Client: The target is a prefoldin subunit from Digenea: MDAIYKRLNSEVEKVQNIQRELQKCLQAHRQLSAQLSENQNVAEDFTHLNQTNTIYKIVGPVLLKQDLEEAKETVKKRIAYITSELKRLDERIKDMEKQQDGCREQITKLQQRLQQEHTKAALKT

The starting minibinder is: SRTRRIVERAFRNGFRDERQAREVLAQGDGEDNRALAKNLQDQADIFFLLGFAALKQLLEELANQ

Consultant: Every structure and outcome here is a prediction, with no binding measurements behind it.

Client: What does I6L+Q43Y+L50E do?

Consultant: The binder's Ile6 touches target Asp45, Gln43 hydrogen-bonds to target Asn39 and Arg78, and Leu50 rests against target Val42, Asp45 and Phe46. The variant ranks far lower, with no reliable pose. Glutamate probably suits that partly hydrophobic, partly acidic patch poorly, though the substitutions aren't separated.

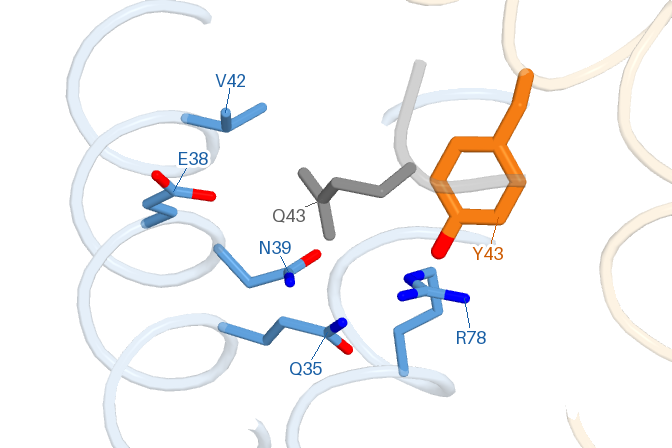
Q43Y overlaid on the starting pose, old side chain gray and new orange, with target residues including Asn39 and Arg78 blue. In every panel, a dashed line is a polar contact in that particular model; the text goes by what most predictions agree on, which may be fewer bonds.

Client: And I46L+L50M?

Consultant: Binder Ile46 lies against target Thr74, Val75 and Arg78, a helical turn from binder Leu50. The modelled interaction gets much weaker, and placement becomes uncertain. Both replacements are hydrophobic, so shape may matter too.

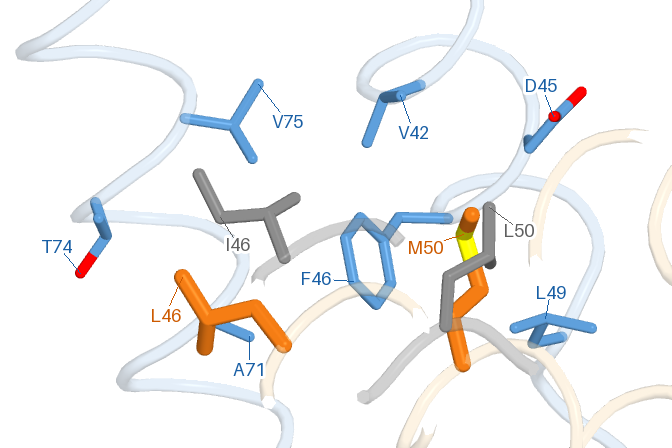
I46L+L50M with target Val42, Phe46 and Val75.

Client: What about Q43A+I46S?

Consultant: Both original residues contact target Arg78. This ranks far lower, without a dependable pose. Shorter side chains plausibly give up hydrogen bonds and packing together.

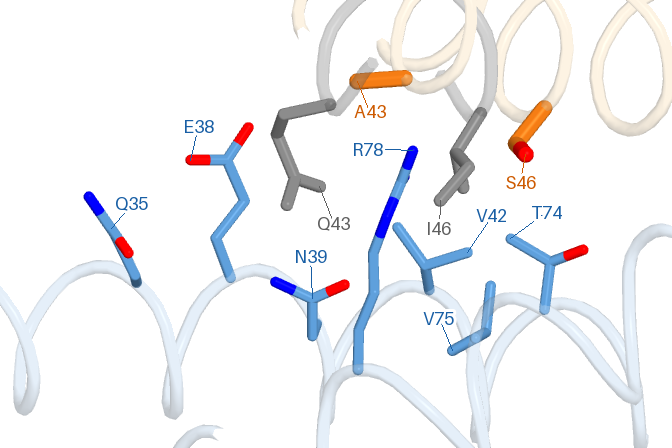
Q43A+I46S near target Asn39, Val75 and Arg78.

Client: How does L40V+F47D+Q57F fare?

Consultant: The binder's Leu40 grazes target Gln35, Phe47 covers target Glu38 and Val42, and Gln57 meets target Leu49. The ranking falls sharply, and no pose is trustworthy. Aspartate could lose the ring's packing and repel Glu38.

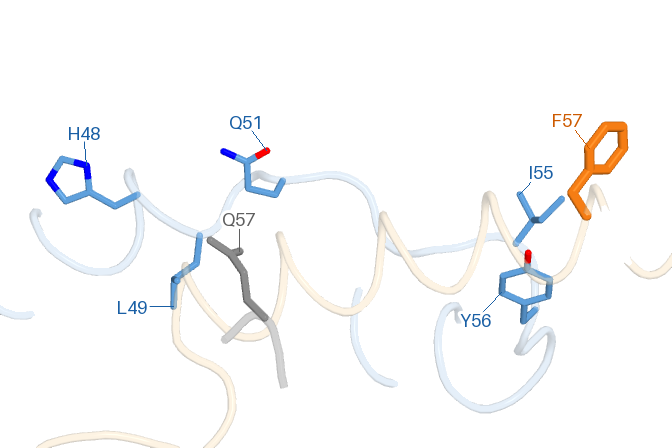
Q57F overlaid on the starting pose, near target His48 and Leu49.

Client: What happens with R2N+I6Q?

Consultant: On the binder's first helix, Arg2 hydrogen-bonds to and leans on target His48, while Ile6 meets target Asp45. The design ranks much lower and lacks a clear placement. Those contacts may help anchor the helix.

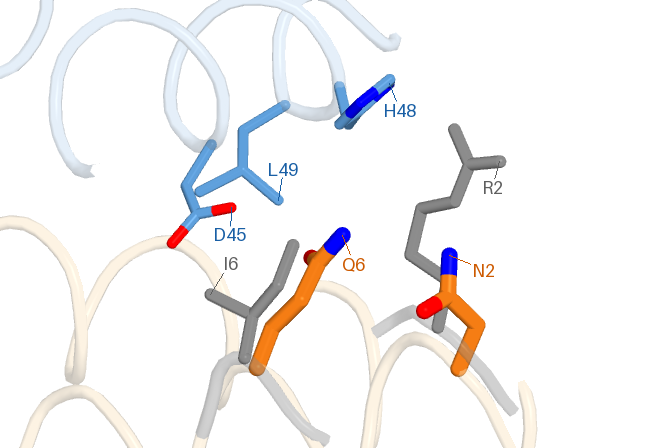
R2N+I6Q overlaid on the starting pose, beside target Asp45 and His48.

Client: And D42A+I46Q+E60I?

Consultant: Binder Asp42 and Glu60 only skim target Arg78 and Asn53, respectively, while Ile46 sits against target Val75. The modelled interaction is far weaker, its geometry unresolved. A polar amide replacing isoleucine is one likely cause.

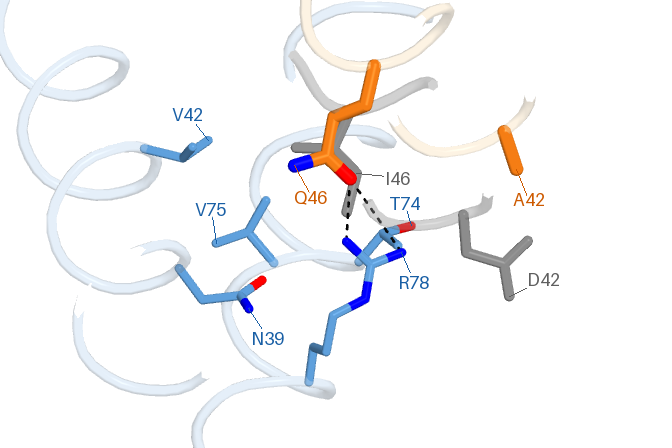
D42A+I46Q with target Thr74, Val75 and Arg78.

Client: What about L36I+Q43G+I46V?

Consultant: Binder Leu36 brushes target Gln31, and Gln43 and Ile46 both engage target Arg78. It ranks far lower, with no convincing pose. Glycine removes the hydrogen-bonding side chain and may loosen the helix, while valine fills less space.

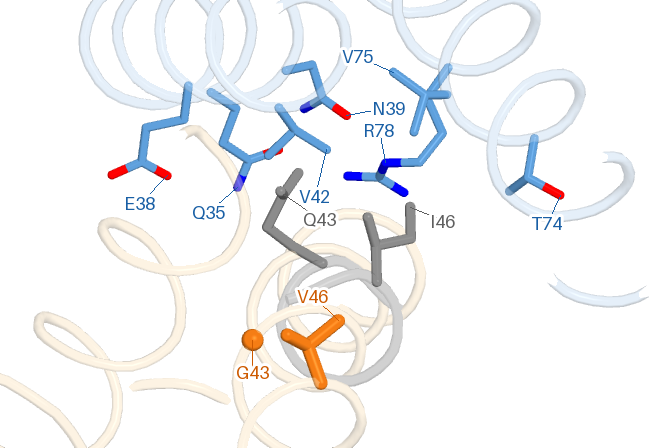
Q43G+I46V overlaid on the starting pose, near target Asn39 and Arg78.

Client: What does D17K+E18Q+N64Q do?

Consultant: Binder Asp17 sits near the like-charged target Glu38; Glu18 and Asn64 make no lasting contact. This ranks higher and becomes the parent for subsequent substitutions. Lys17 forms a salt bridge with Glu38. Turning repulsion into attraction is the likeliest explanation, although that substitution isn't isolated.

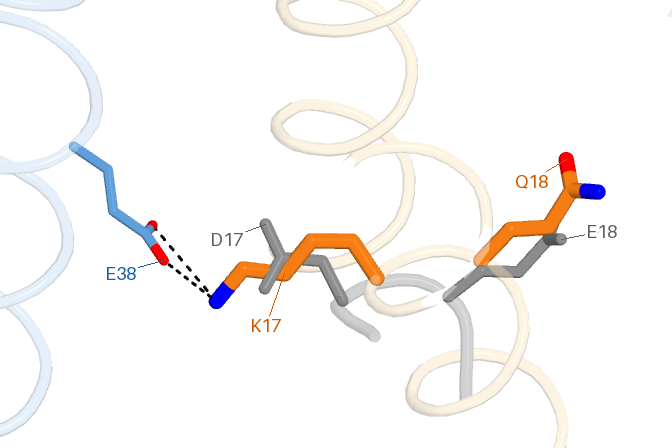
D17K+E18Q with target Glu38.

Client: How about D45S+L49H+L50I?

Consultant: The binder's Asp45 has no steady partner, its Leu49 touches target Ala71 and Thr74, and its Leu50 covers the patch around target Val42. The variant ranks far below the parent, its placement uncertain. Reshaping two neighbouring leucines probably disrupts their fit.

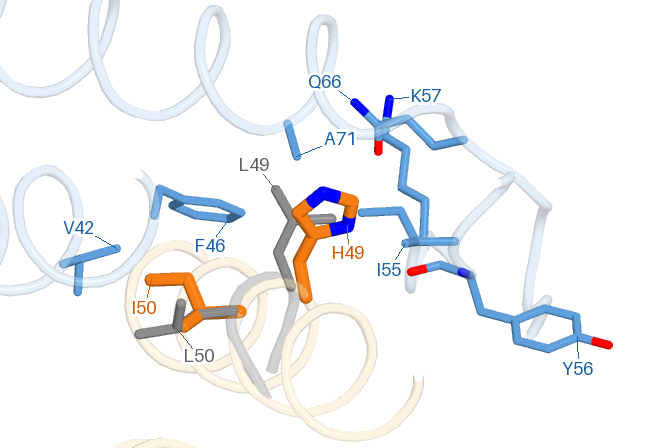
L49H+L50I overlaid on the parent, near target Val42, Phe46 and Ala71.

Client: And R9H+N39A+E60R?

Consultant: Binder Arg9 forms a salt bridge with target Asp45, binder Asn39 hydrogen-bonds to target Gln35 and Arg78, and Glu60 has no stable contact. The modelled interaction gets weaker. His9 and Ala39 only brush Asp45 and Arg78, respectively, while Arg60 reaches target Thr52 and Tyr56. That packing apparently cannot repay the lost polar bonds.

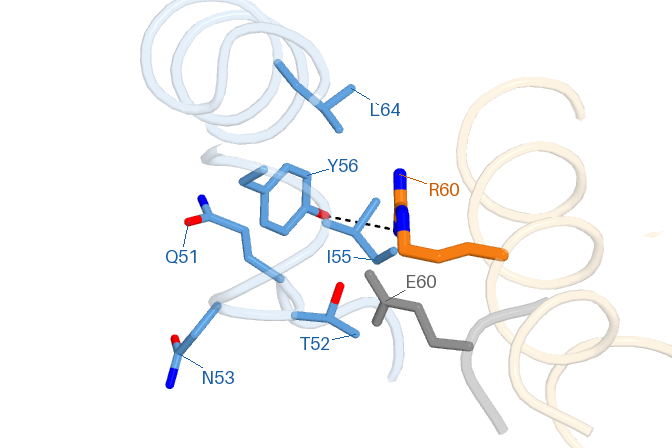
E60R beside target Thr52 and Tyr56.

Client: What comes of L49M+A54R?

Consultant: Binder Leu49 meets target Ala71 and Thr74, and binder Ala54 sits against the target's own Leu49. The result ranks much lower, without a reliable pose. Arginine may be too large for alanine's space.

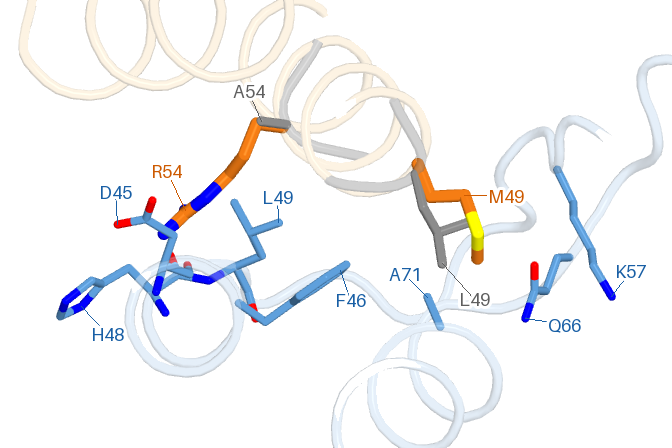
L49M+A54R overlaid on the parent, near target Leu49 and Ala71.

Client: And R9V+L49Q?

Consultant: Binder Arg9 pairs with target Asp45, and binder Leu49 covers target Ala71. The modelled interaction weakens greatly, leaving the pose unclear. Losing the charge pair, the hydrophobic packing or both could be responsible.

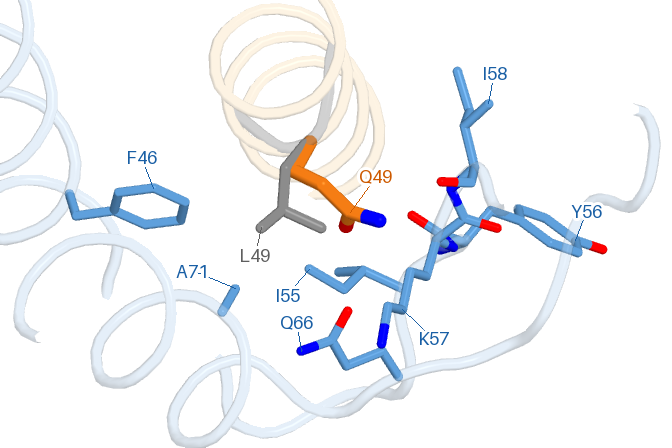
L49Q overlaid on the parent, near target Phe46 and Ala71.

Client: What about D42R+A53G?

Consultant: Binder Asp42 grazes target Arg78, and Ala53 lightly contacts target Phe46, Leu49 and Leu68. This round ranks far lower, with no settled placement. Arginine might repel Arg78, and glycine might destabilize the helix.

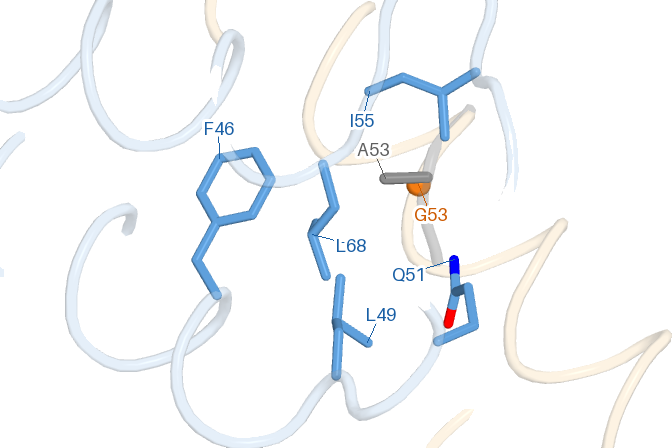
A53G overlaid on the parent, near target Phe46, Leu49 and Leu68.

Client: How does R2E+I6W fare?

Consultant: Binder Arg2 and Ile6 contact target His48 and Asp45, respectively. The ranking drops steeply. The binder adopts a different pose, in which neither new residue keeps a target contact, again suggesting that the original pair helps position it.

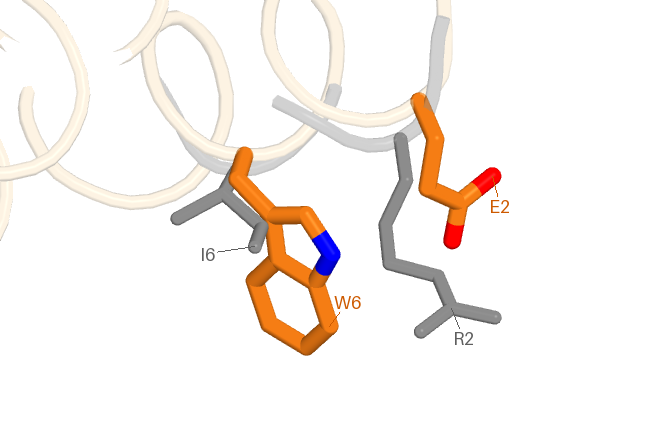
R2E+I6W, with the parent overlaid on the variant's pose.

Client: And E31P+K56P?

Consultant: Neither Glu31 nor Lys56 of the binder steadily touches the target. The modelled interaction gets stronger, making this the new parent. The prolines make no steady contact either. Elsewhere, target Arg78 gains a hydrogen bond from binder Asn39 and a salt bridge from binder Asp42, and binder Gln43 settles against target Gln35. Binder Arg9 loses its bridge to target Asp45. Prolines can bend or break helices and might shift this one, but their own contacts don't explain the gain.

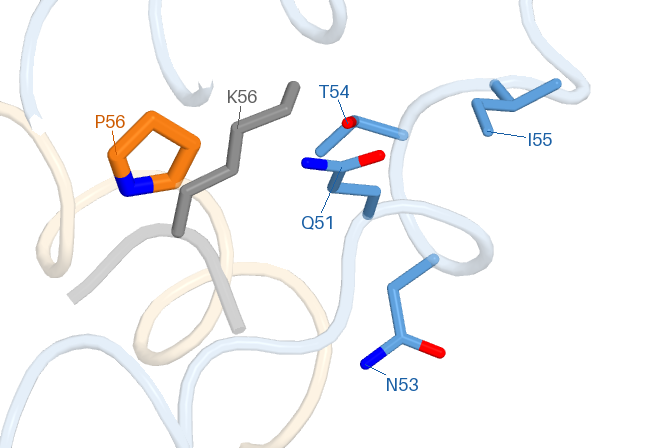
K56P near target Gln51, Asn53 and Ile55.

Client: What does L40I+A53L+Q57M do?

Consultant: Binder Leu40 skims target Gln35, and Ala53 meets target Phe46. Binder Gln57 touches target Leu49 and hydrogen-bonds to the target backbone at His48 and Asn50. The variant ranks lower. Ile40 still skims Gln35, Leu53 adds target Asp67 and Leu68, and Met57 touches target Leu49 and Ile55 without those hydrogen bonds. Binder Asp42 also loses its salt bridge. Although binder Arg16 gains one with target Glu38, the polar losses seem to outweigh the additions.

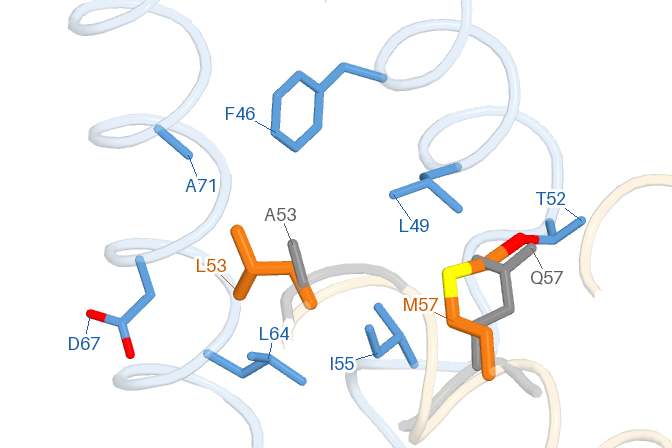
A53L+Q57M with target Phe46, Leu49, Ile55 and Asp67.

Client: How about R16A+K17Y?

Consultant: Binder Arg16 brushes target Glu38, the salt-bridge partner of Lys17. The ranking is essentially unchanged, and the parent stays. Ala16 has no lasting contact, while Tyr17 hydrogen-bonds to Glu38 and lies against it, perhaps compensating for the lost charge pair.

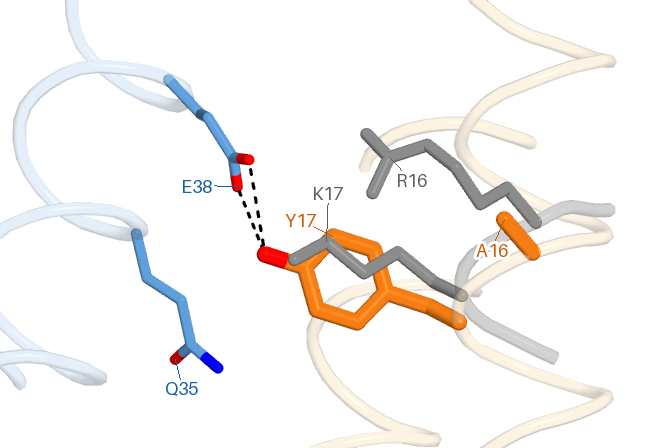
R16A+K17Y beside target Gln35 and Glu38.

Client: And R9Y+A53P?

Consultant: Binder Arg9 now only grazes target Asp45, and Ala53 rests on target Phe46. A much weaker modelled interaction results, with no credible pose. Proline here may distort the helix where it meets the target.

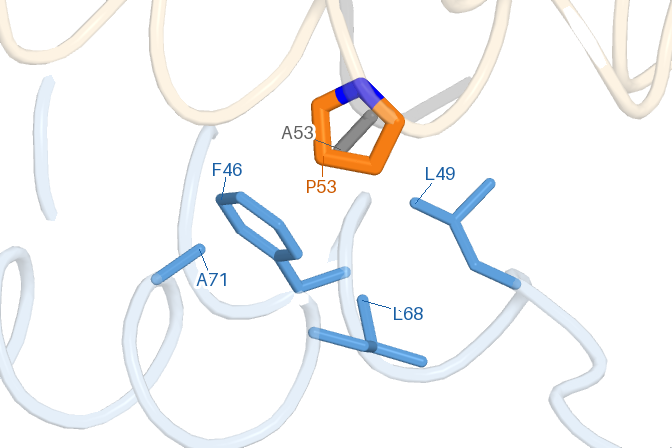
A53P overlaid on the parent, near target Phe46 and Leu68.

Client: What happens with L40A+D42M+L49M?

Consultant: The binder's Leu40 brushes target Gln35, its Asp42 pairs with target Arg78, and its Leu49 meets target Ala71 and Thr74. This ranks lower than the parent. Ala40 loses contact, Met42 leans on Arg78 without a salt bridge, and Met49 adds target Phe46 and Gln66. Binder Gln43 also loses a hydrogen bond to target Glu38, and Ile46 leaves target Val75. The new packing probably doesn't cover those losses.

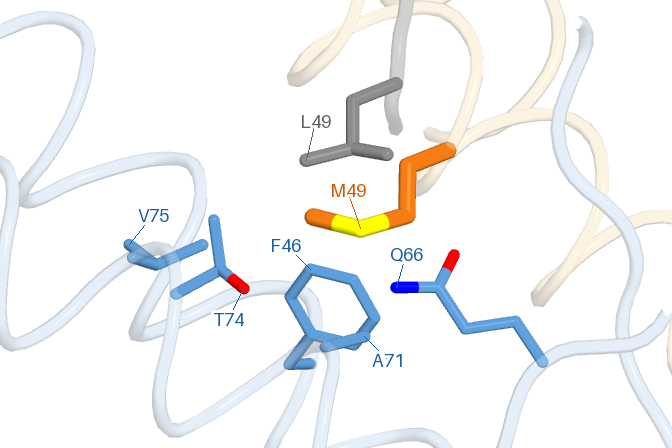
L49M with target Phe46, Gln66, Ala71 and Thr74.

Client: Which design ranks highest overall?

Consultant: The one carrying D17K+E18Q+N64Q and E31P+K56P, which ranks far above the start and has a confidently predicted interface: SRTRRIVERAFRNGFRKQRQAREVLAQGDGPDNRALAKNLQDQADIFFLLGFAALPQLLEELAQQ

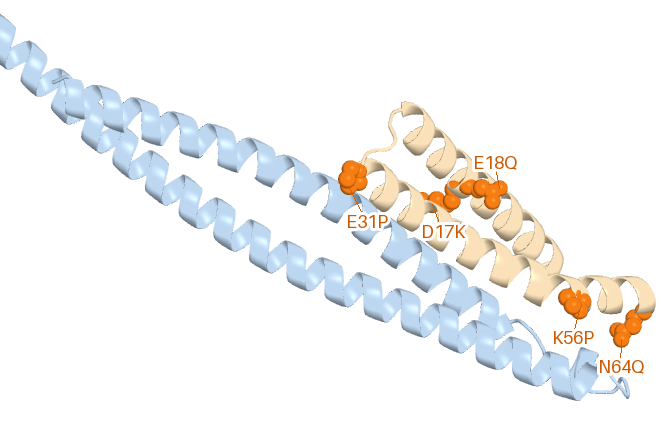
The whole final complex, target pale blue and binder pale orange, with side chains that differ from the start as orange spheres.

Client: What does this target want from a binder?

Consultant: The predictions favor a closely fitted hydrophobic face on the binder's second helix: Ile46, Phe47, Leu49 and Leu50 against target Val42, Phe46, Ala71 and Val75, with small alanines at binder positions 53 and 54.

Around that face they favor polar partners: binder Asn39, Asp42 and Gln43 for target Arg78, binder Gln57 for the target backbone, and lysine or a hydrogen-bonding tyrosine at binder position 17 for target Glu38. Binder Arg2 and Ile6 appear worth keeping against target His48 and Asp45.

They disfavor an acid facing target Glu38, polar or reshaped side chains at binder positions 46 and 50, and glycine or proline in the middle of the contact face. Since the substitutions all come in groups, each single-position preference remains an inference.